# Substitutions in a nanobody against a Kocuria XRE family regulator

The target was an XRE family transcriptional regulator from Kocuria, possibly a single domain of it.

Target sequence: MQYLRSVLPHGTISVMTTHKQLALSIRSRMALRDMTQAGLADAIGMGRSALSARMGGSREFTFSELQAIAAALGVSLRDLLPATEEEQR

Starting nanobody (VHH), numbered sequentially along the chain: EVQLVESGGGLVQPGGSLRLSCAASGYTSSINLTGWYRQAPGKGREFVAAIESGGNTLYADSVKGRFTISRDNSKNTVYLQMNSLRAEDTAVYYCAAELAGYDPLVYWGQGTQVTVSS

Here is the predicted structure of the unmutated complex.
């Protein structure tokens, strides 16, 4: 499943090519915070198996779940979602 | 068990290039993700780039367009090609490997110094 960033006119809609790209972003930032999946699940109020299913790709993340993950990792949702060709800035 | 050895660091002028290597040994077939991180003096360690076993890559905004991560499967080595280097890229660069699994172990290399200075 692909995750899309919704942008206003003139913005590029990023096609997140795979769920793996999102999981890669989350894992990379968890390593910096010395955070396990169990720790992330606790921080966002999600069951451990529920988070594992989403990280492994058998379930999709919802928008609200991604917002909670971004907050737990100390980044914005835009930073959490893998960036594409938006670097005109 | 996995062991990581970084190499390729050094002193380079602004605008120059370096290629870092992260050579893995041990149970390398279990590696799911290899990433590069860096720590500048007086700062925390920050994410630079990552590559996962399927070939997908991710870059920090600060290095996008200048750095390229790649993998040579025959050598169990992940590279970071750093172009257009700037003084703020000065840091110790670490590679880290994450093994497959629910709560996977993360192994860190010892680091290699990159200094960008006129």
């Amino acid at each position: 499943m692909q995750y899309l960033r919704s942008v206003l006119p003139h913005g590029t809609i990023s096609v997140m090519t795979t769920h793996k790209q999102l999981a890669l972003s989350i894992r990379s930032r968890m390593a910096l915070r010395d955070m396990t999946q169990a720790g992330l699940a606790d921080a966002i109020g999600m069951g451990r198996s529920a988070l594992s299913a989403r990280m492994g790709g058998s379930r999709e993340f919802t928008f609200s779940e991604l917002q909670a993950i971004a907050a737990a990792l100390g980044v914005s949702l835009r930073d959490l979602l893998p960036a594409t060709e938006e670097e005109q800035r | 068990e996995v062991q990581l050895v970084e190499s390729g660091g050094g002193l380079v002028q602004p605008g120059g290039s370096l290629r870092l290597s992260c050579a893995a040994s041990g149970y390398t077939s279990s590696i799911n993700l290899t990433g590069w991180y860096r720590q500048a003096p007086g700062k925390g360690r920050e994410f630079v780039a990552a590559i996962e076993s399927g070939g997908n890559t991710l870059y920090a905004d600060s290095v996008k367009g200048r750095f390229t991560i790649s993998r040579d499967n025959s050598k169990n080595t992940v590279y970071l090609q750093m172009n257009s280097l700037r003084a703020e890229d000065t840091a110790v660069y670490y590679c880290a490997a994450e093994l497959a699994g629910y709560d996977p172990l993360v192994y860190w290399g010892q680091g290699t110094q990159v200094t960008v200075s006129s």

All structures and binding effects described here were predicted by computation, and none was measured experimentally.

## D103S

Substituting D103S in the binder's CDR3 lowered computed binding relative to the starting design. Asp103 had rested against Thr36 in a target loop, whereas the serine variant could not be placed reliably on the target. Serine is shorter and uncharged, so either the reach or the charge of the aspartate may have mattered. The starting design remained the running best.

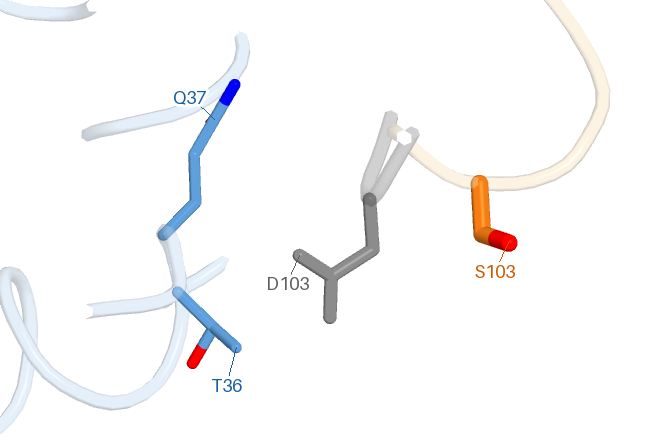
D103S laid onto the earlier pose near target Thr36 and Gln37, with the old side chain gray, the new one orange and target residues blue. In every panel, a dashed line is a polar contact in that particular model; only those that persist from model to model count as bonds in the text.

## L58I and E98R

The variant combining L58I in CDR2 with E98R in CDR3 ranked about level with the running best. Leu58 had contacted target Leu24, Ser25 and Pro82, and isoleucine kept only the first two. Glu98 had formed a salt bridge with target Arg27, which the like-charged arginine only grazed. Binder Glu52 paired with Arg27 instead, possibly offsetting that loss. Neither substitution was retained.

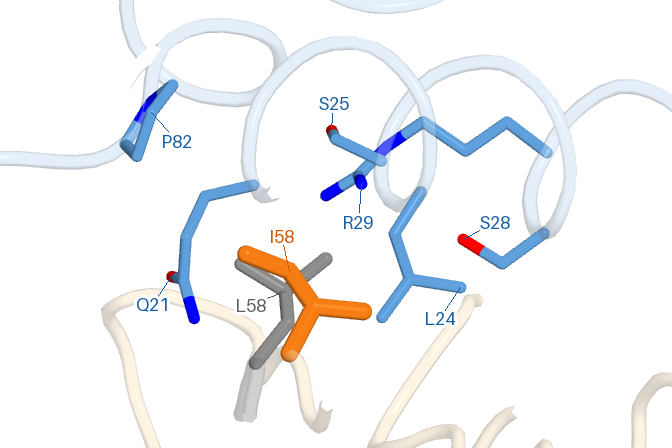
L58I with target Gln21, Leu24, Ser25, Ser28, Arg29 and Pro82.

## N56G

With N56G in CDR2, computed binding was essentially unchanged. Asn56 had lightly touched target Lys20, Gln21 and Leu24, and glycine kept only a marginal contact with Leu24. Elsewhere, binder Glu52 and Glu98 lost their packing against target Leu24 and Arg27, respectively, while binder Asp61 no longer sat near the like-charged target Asp79. The asparagine side chain appeared to contribute little, but glycine offered no advantage and was not kept.

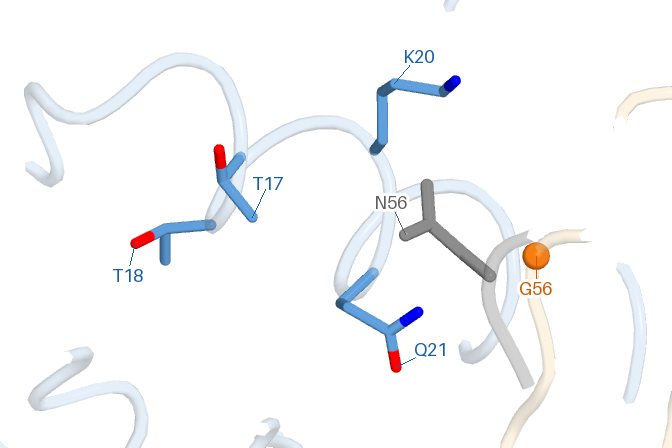
N56G with target Thr17, Thr18, Lys20 and Gln21.

## L58N and D103Y

Pairing L58N with D103Y produced a predicted loss. Leu58 had covered target Leu24, Ser25 and Pro82, and Asp103 had met target Thr36, but the variant had no dependable pose. A polar amide may have suited the partly nonpolar patch poorly, or tyrosine may have been too bulky beside Thr36. The two effects could not be separated, and both substitutions were dropped.

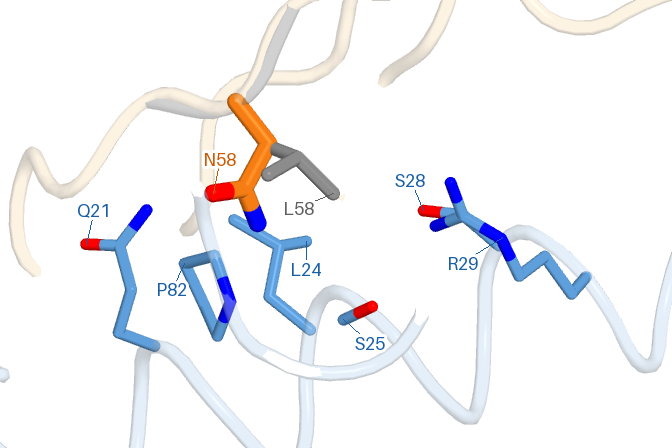
L58N laid onto the earlier pose, with target Gln21, Leu24, Ser25, Ser28, Arg29 and Pro82.

## L33M and D103N

The variant carrying L33M in CDR1 and D103N ranked lower than the running best. The original residues had contacted target Leu24 and Thr36, respectively, and the new contacts were too uncertain to interpret. Methionine lengthened the side chain facing Leu24, while asparagine kept the shape of aspartate without its charge. Either could have been responsible, and the starting design was kept.

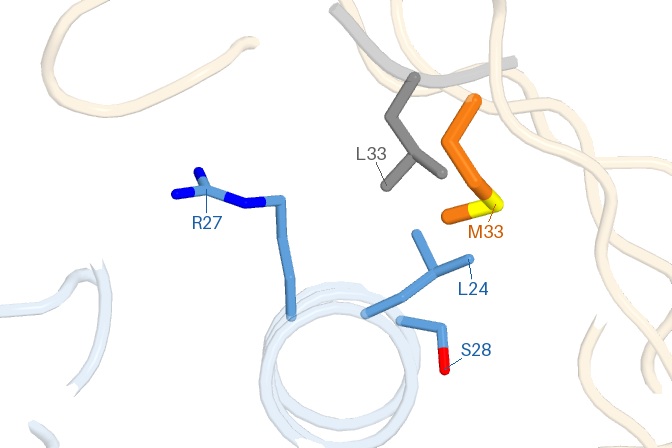
L33M with target Leu24, Arg27 and Ser28.

## E52S and E98K

Computed binding fell sharply when E52S in CDR2 was combined with E98K. Glu52 had lain against target Leu24 and Glu98 had paired with target Arg27; the variant's position on the target was unresolved. Both acids near Arg27 were gone, and a positive charge had been added. In the earlier E98R variant, Glu52 had still been available to take over the salt bridge, which may explain the difference. The pair was discarded.

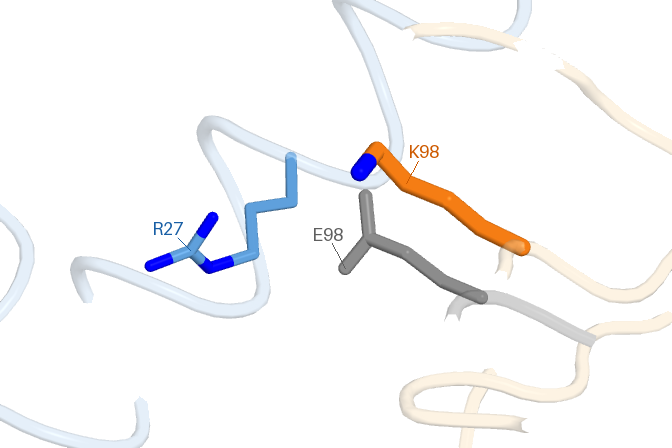
E98K with target Arg27.

## L33S

On its own, L33S gave a predicted gain. Leu33 had pressed against target Leu24, whereas serine only brushed it, so the contacts did not explain the improvement. One possibility was that a small side chain relieved crowding beside the target helix. This variant became the running best.

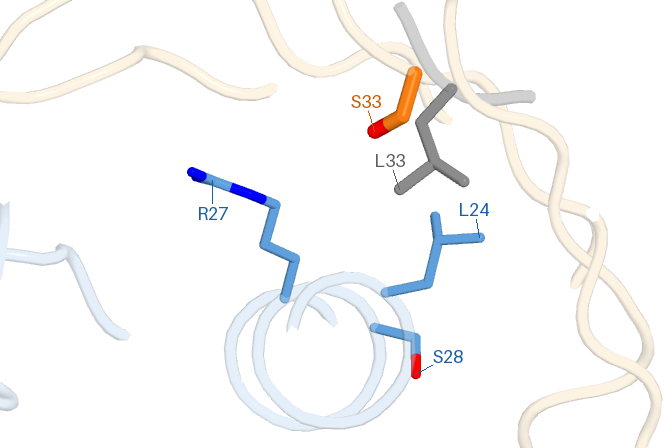
L33S with target Leu24, Arg27 and Ser28.

## T57E and D103P

Introducing T57E in CDR2 together with D103P caused a large predicted loss. In the running best, Thr57 had made only light contact with target Gln21 and Leu24, and Asp103 had hydrogen-bonded to the backbone of target Gln37. No reliable complex emerged for the variant. Proline removed the carboxylate and would restrict the CDR3 backbone, although the new charge at position 57 could also have contributed. Neither was carried forward.

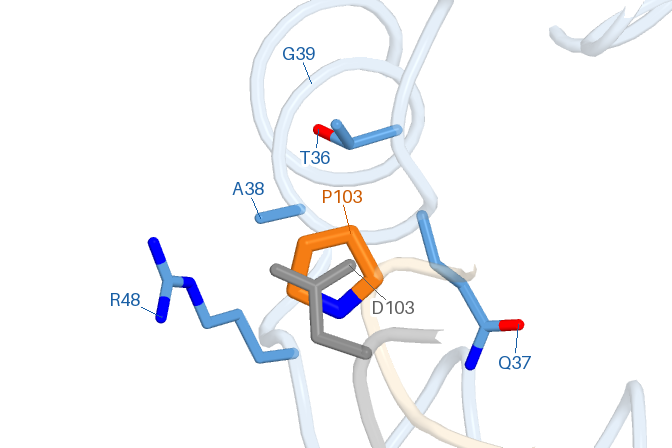
D103P laid onto the earlier pose, with target Thr36, Gln37, Ala38, Gly39 and Arg48.

## N32E and E52F

The combination of N32E in CDR1 and E52F ranked far lower than the running best. Asn32 had skimmed target Arg27 and Glu52 had contacted target Leu24. Glutamate near an arginine and phenylalanine near a leucine were chemically plausible pairings, yet the variant had no well-defined pose. The ring may have been too large for the space, but its effect was not isolated. Both substitutions were set aside.

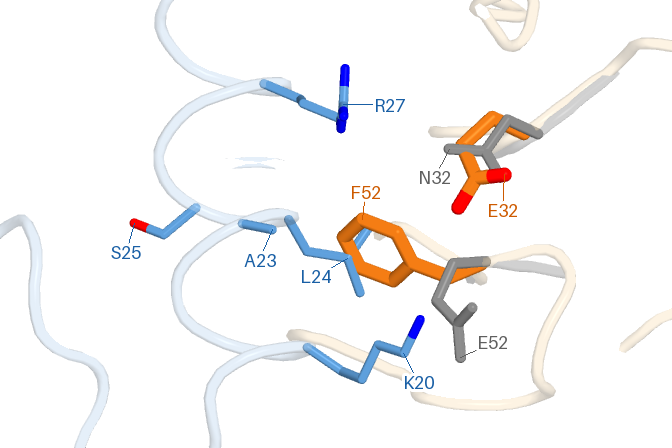
E52F and N32E laid onto the earlier pose, with target Lys20, Ala23, Leu24, Ser25 and Arg27.

## N56V and E98Y

Computed binding went up with N56V and E98Y. Asn56 had contacted target Lys20 in the running best, and valine reached both Lys20 and Gln21, plausibly suiting the nonpolar stretches of those side chains. Tyr98 stayed against target Arg27 without the salt bridge of Glu98, and binder Asn32 gained a hydrogen bond to that arginine. This comparison alone could not divide the credit. Both substitutions joined L33S in the running best.

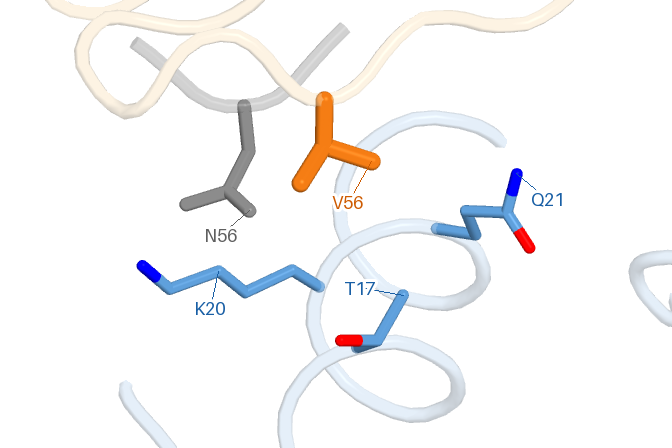
N56V with target Thr17, Lys20 and Gln21.

## Y98E

The reversion Y98E left the ranking about where it was. Glutamate kept the contact with target Arg27 and restored the salt bridge. Binder Glu52 also paired with target Lys20, and binder Tyr102 gained a backbone hydrogen bond to target Gln37 and a contact with target Ser49. In exchange, binder Asn32, Tyr37 and Val106 lost interactions with target Arg27, the Ser28 backbone and Ala31, respectively.

Because Val56 performed similarly with either residue at position 98, the preceding gain probably came mainly from N56V. The running best kept Tyr98.

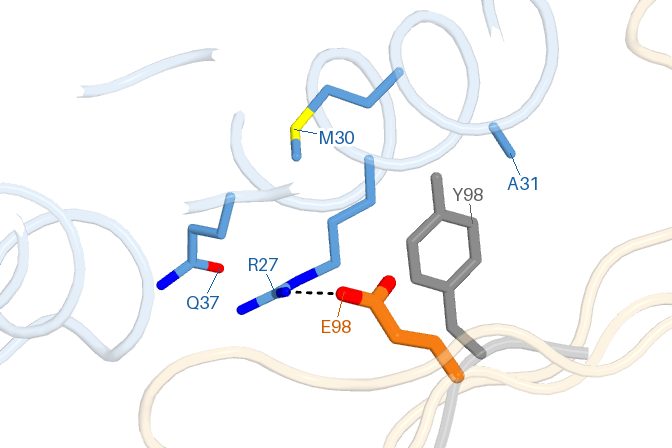
Y98E with target Arg27, Met30, Ala31 and Gln37.

## L58I

Tested alone, L58I ranked higher than the running best. Leucine in this background had contacted target Leu24 and Ser25, and isoleucine added Gln21 and Pro82. Binder framework residue Phe47 also gained a contact with target Arg29. The earlier branching of the isoleucine side chain may have fitted this surface better. Its previous, neutral appearance had included E98R and preceded the other retained changes, so the benefit may have depended on context. Ile58 was carried forward.

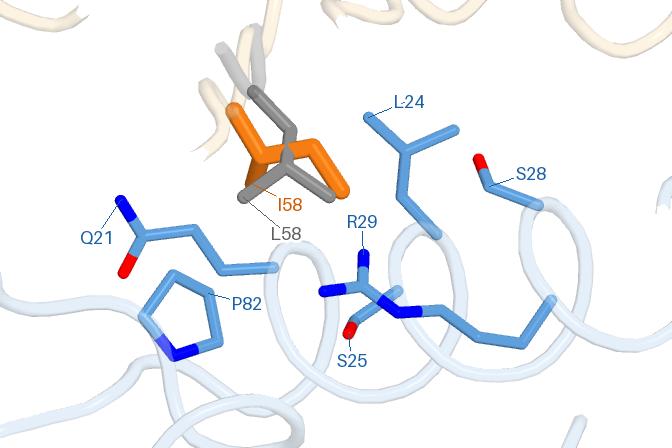
L58I with target Gln21, Leu24, Ser25, Ser28, Arg29 and Pro82.

## E52D and Y98N

A predicted gain followed the pairing of E52D with Y98N. Asp52 kept the contact that glutamate had made with target Leu24. Tyr98 had lain against target Arg27, whereas asparagine made only glancing contact with Arg27 and Ala31. Added contact therefore did not account for the result. Both side chains were smaller and may have let the surfaces settle together, with the negative charge at position 52 preserved. The two entered the running best together.

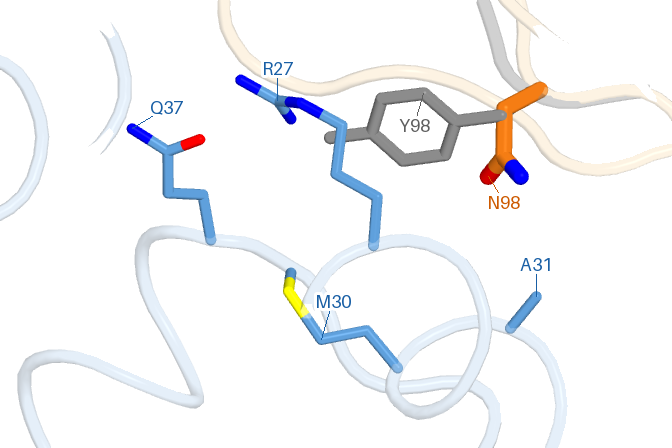
Y98N with target Arg27, Met30, Ala31 and Gln37.

## I51F and D103E

Combining I51F in CDR2 with D103E drove computed binding far down. Ile51 had been at the fringe of target Leu24 and Asp103 against target Thr36, and the variant could not be positioned with confidence. Glutamate preserved the charge but lengthened the side chain, while phenylalanine added bulk that might have distorted CDR2. Neither could be blamed individually, and neither was kept.

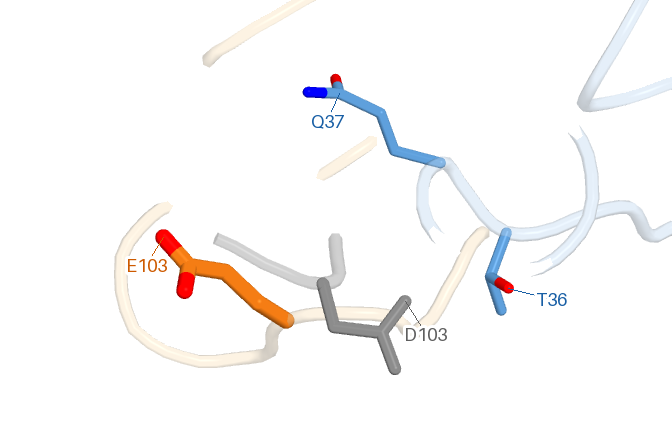
D103E laid onto the earlier pose, with target Thr36 and Gln37.

## L105R

Substituting L105R in CDR3 had no appreciable effect on computed binding. Neither leucine nor arginine made a consistent contact with the target, which probably explained why so large a chemical change was tolerated. Leu105 was retained.

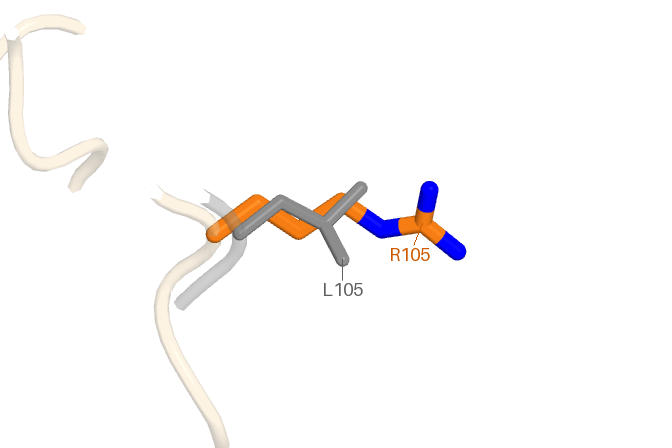
L105R, with no target residue close enough to be drawn.

## D52F and T57L

The variant with D52F and T57L, both in CDR2, ranked much lower. Asp52 had contacted target Leu24, and Thr57 had only grazed target Gln21 and Leu24; the new pose was unreliable. Both substitutions added hydrophobic bulk, and one removed an acid. Phenylalanine at position 52 had now accompanied two large predicted losses, although never alone. The running best was unchanged.

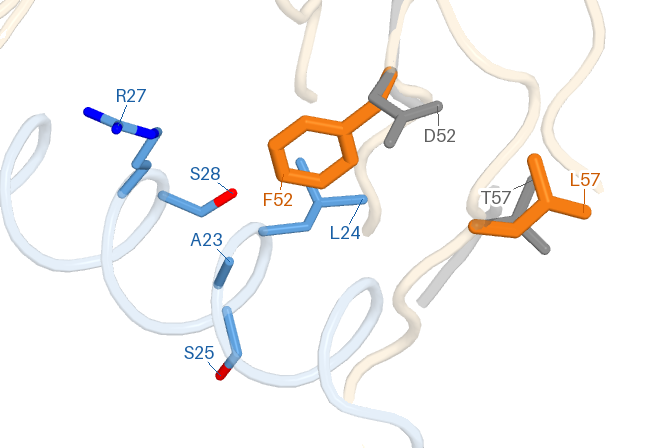
T57L and D52F laid onto the earlier pose, with target Ala23, Leu24, Ser25, Arg27 and Ser28.

## Final design and target preferences

The best design overall was the variant that introduced E52D and Y98N. It differed from the start by L33S, E52D, N56V, L58I and E98N, ranked far higher, and had a confidently predicted interface.

Final sequence: EVQLVESGGGLVQPGGSLRLSCAASGYTSSINSTGWYRQAPGKGREFVAAIDSGGVTIYADSVKGRFTISRDNSKNTVYLQMNSLRAEDTAVYYCAANLAGYDPLVYWGQGTQVTVSS

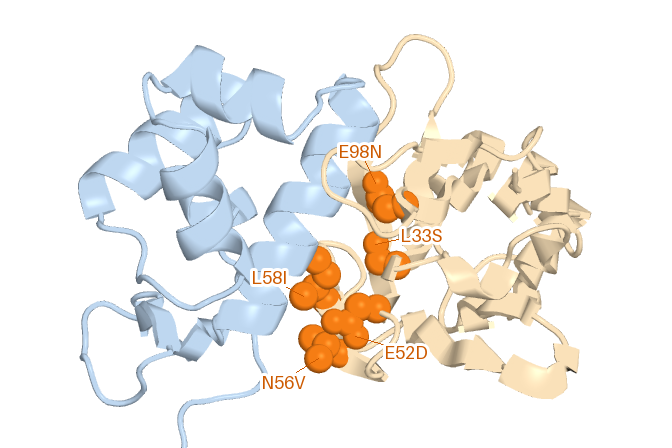
The final complex, with the target pale blue, the binder pale orange and side chains that differ from the start as orange spheres.

The modelled interface centered on the target helix spanning Lys20 to Leu32, and the predictions favored compact, branched nonpolar side chains along its first part. Binder Val56 met target Lys20 and Gln21, while binder Ile58 covered target Gln21, Leu24, Ser25 and the loop residue Pro82. Around target Leu24, the favored binder residues were small: Ser33, Asp52 and the untested Ala50. Binder position 98 accepted several chemistries and did not need a salt bridge to target Arg27.

Other contacts came from binder residues that were never varied, so their importance was inferred from structure alone. Tyr37, Phe47, Arg45, Val106 and Trp108 provided a largely aromatic and aliphatic surface for target Ser28, Arg29, Ala31 and Leu32, with Tyr37 hydrogen-bonding to the Ser28 backbone. Binder Asp61 formed salt bridges with target Arg5 and Arg78 despite lying near Asp79, and binder Lys64 hydrogen-bonded to the backbone of target Ala83.

The predictions also favored keeping binder Asp103 beside target Thr36, since every variant that replaced it ranked lower, although only serine was tested alone. On the less direct evidence of paired substitutions, they argued against removing the acid at binder position 52, adding bulk at positions 51, 52 or 57, or placing a polar residue at position 58. Overall, they favored a close fit of modest side chains against the helix over larger residues or additional salt bridges.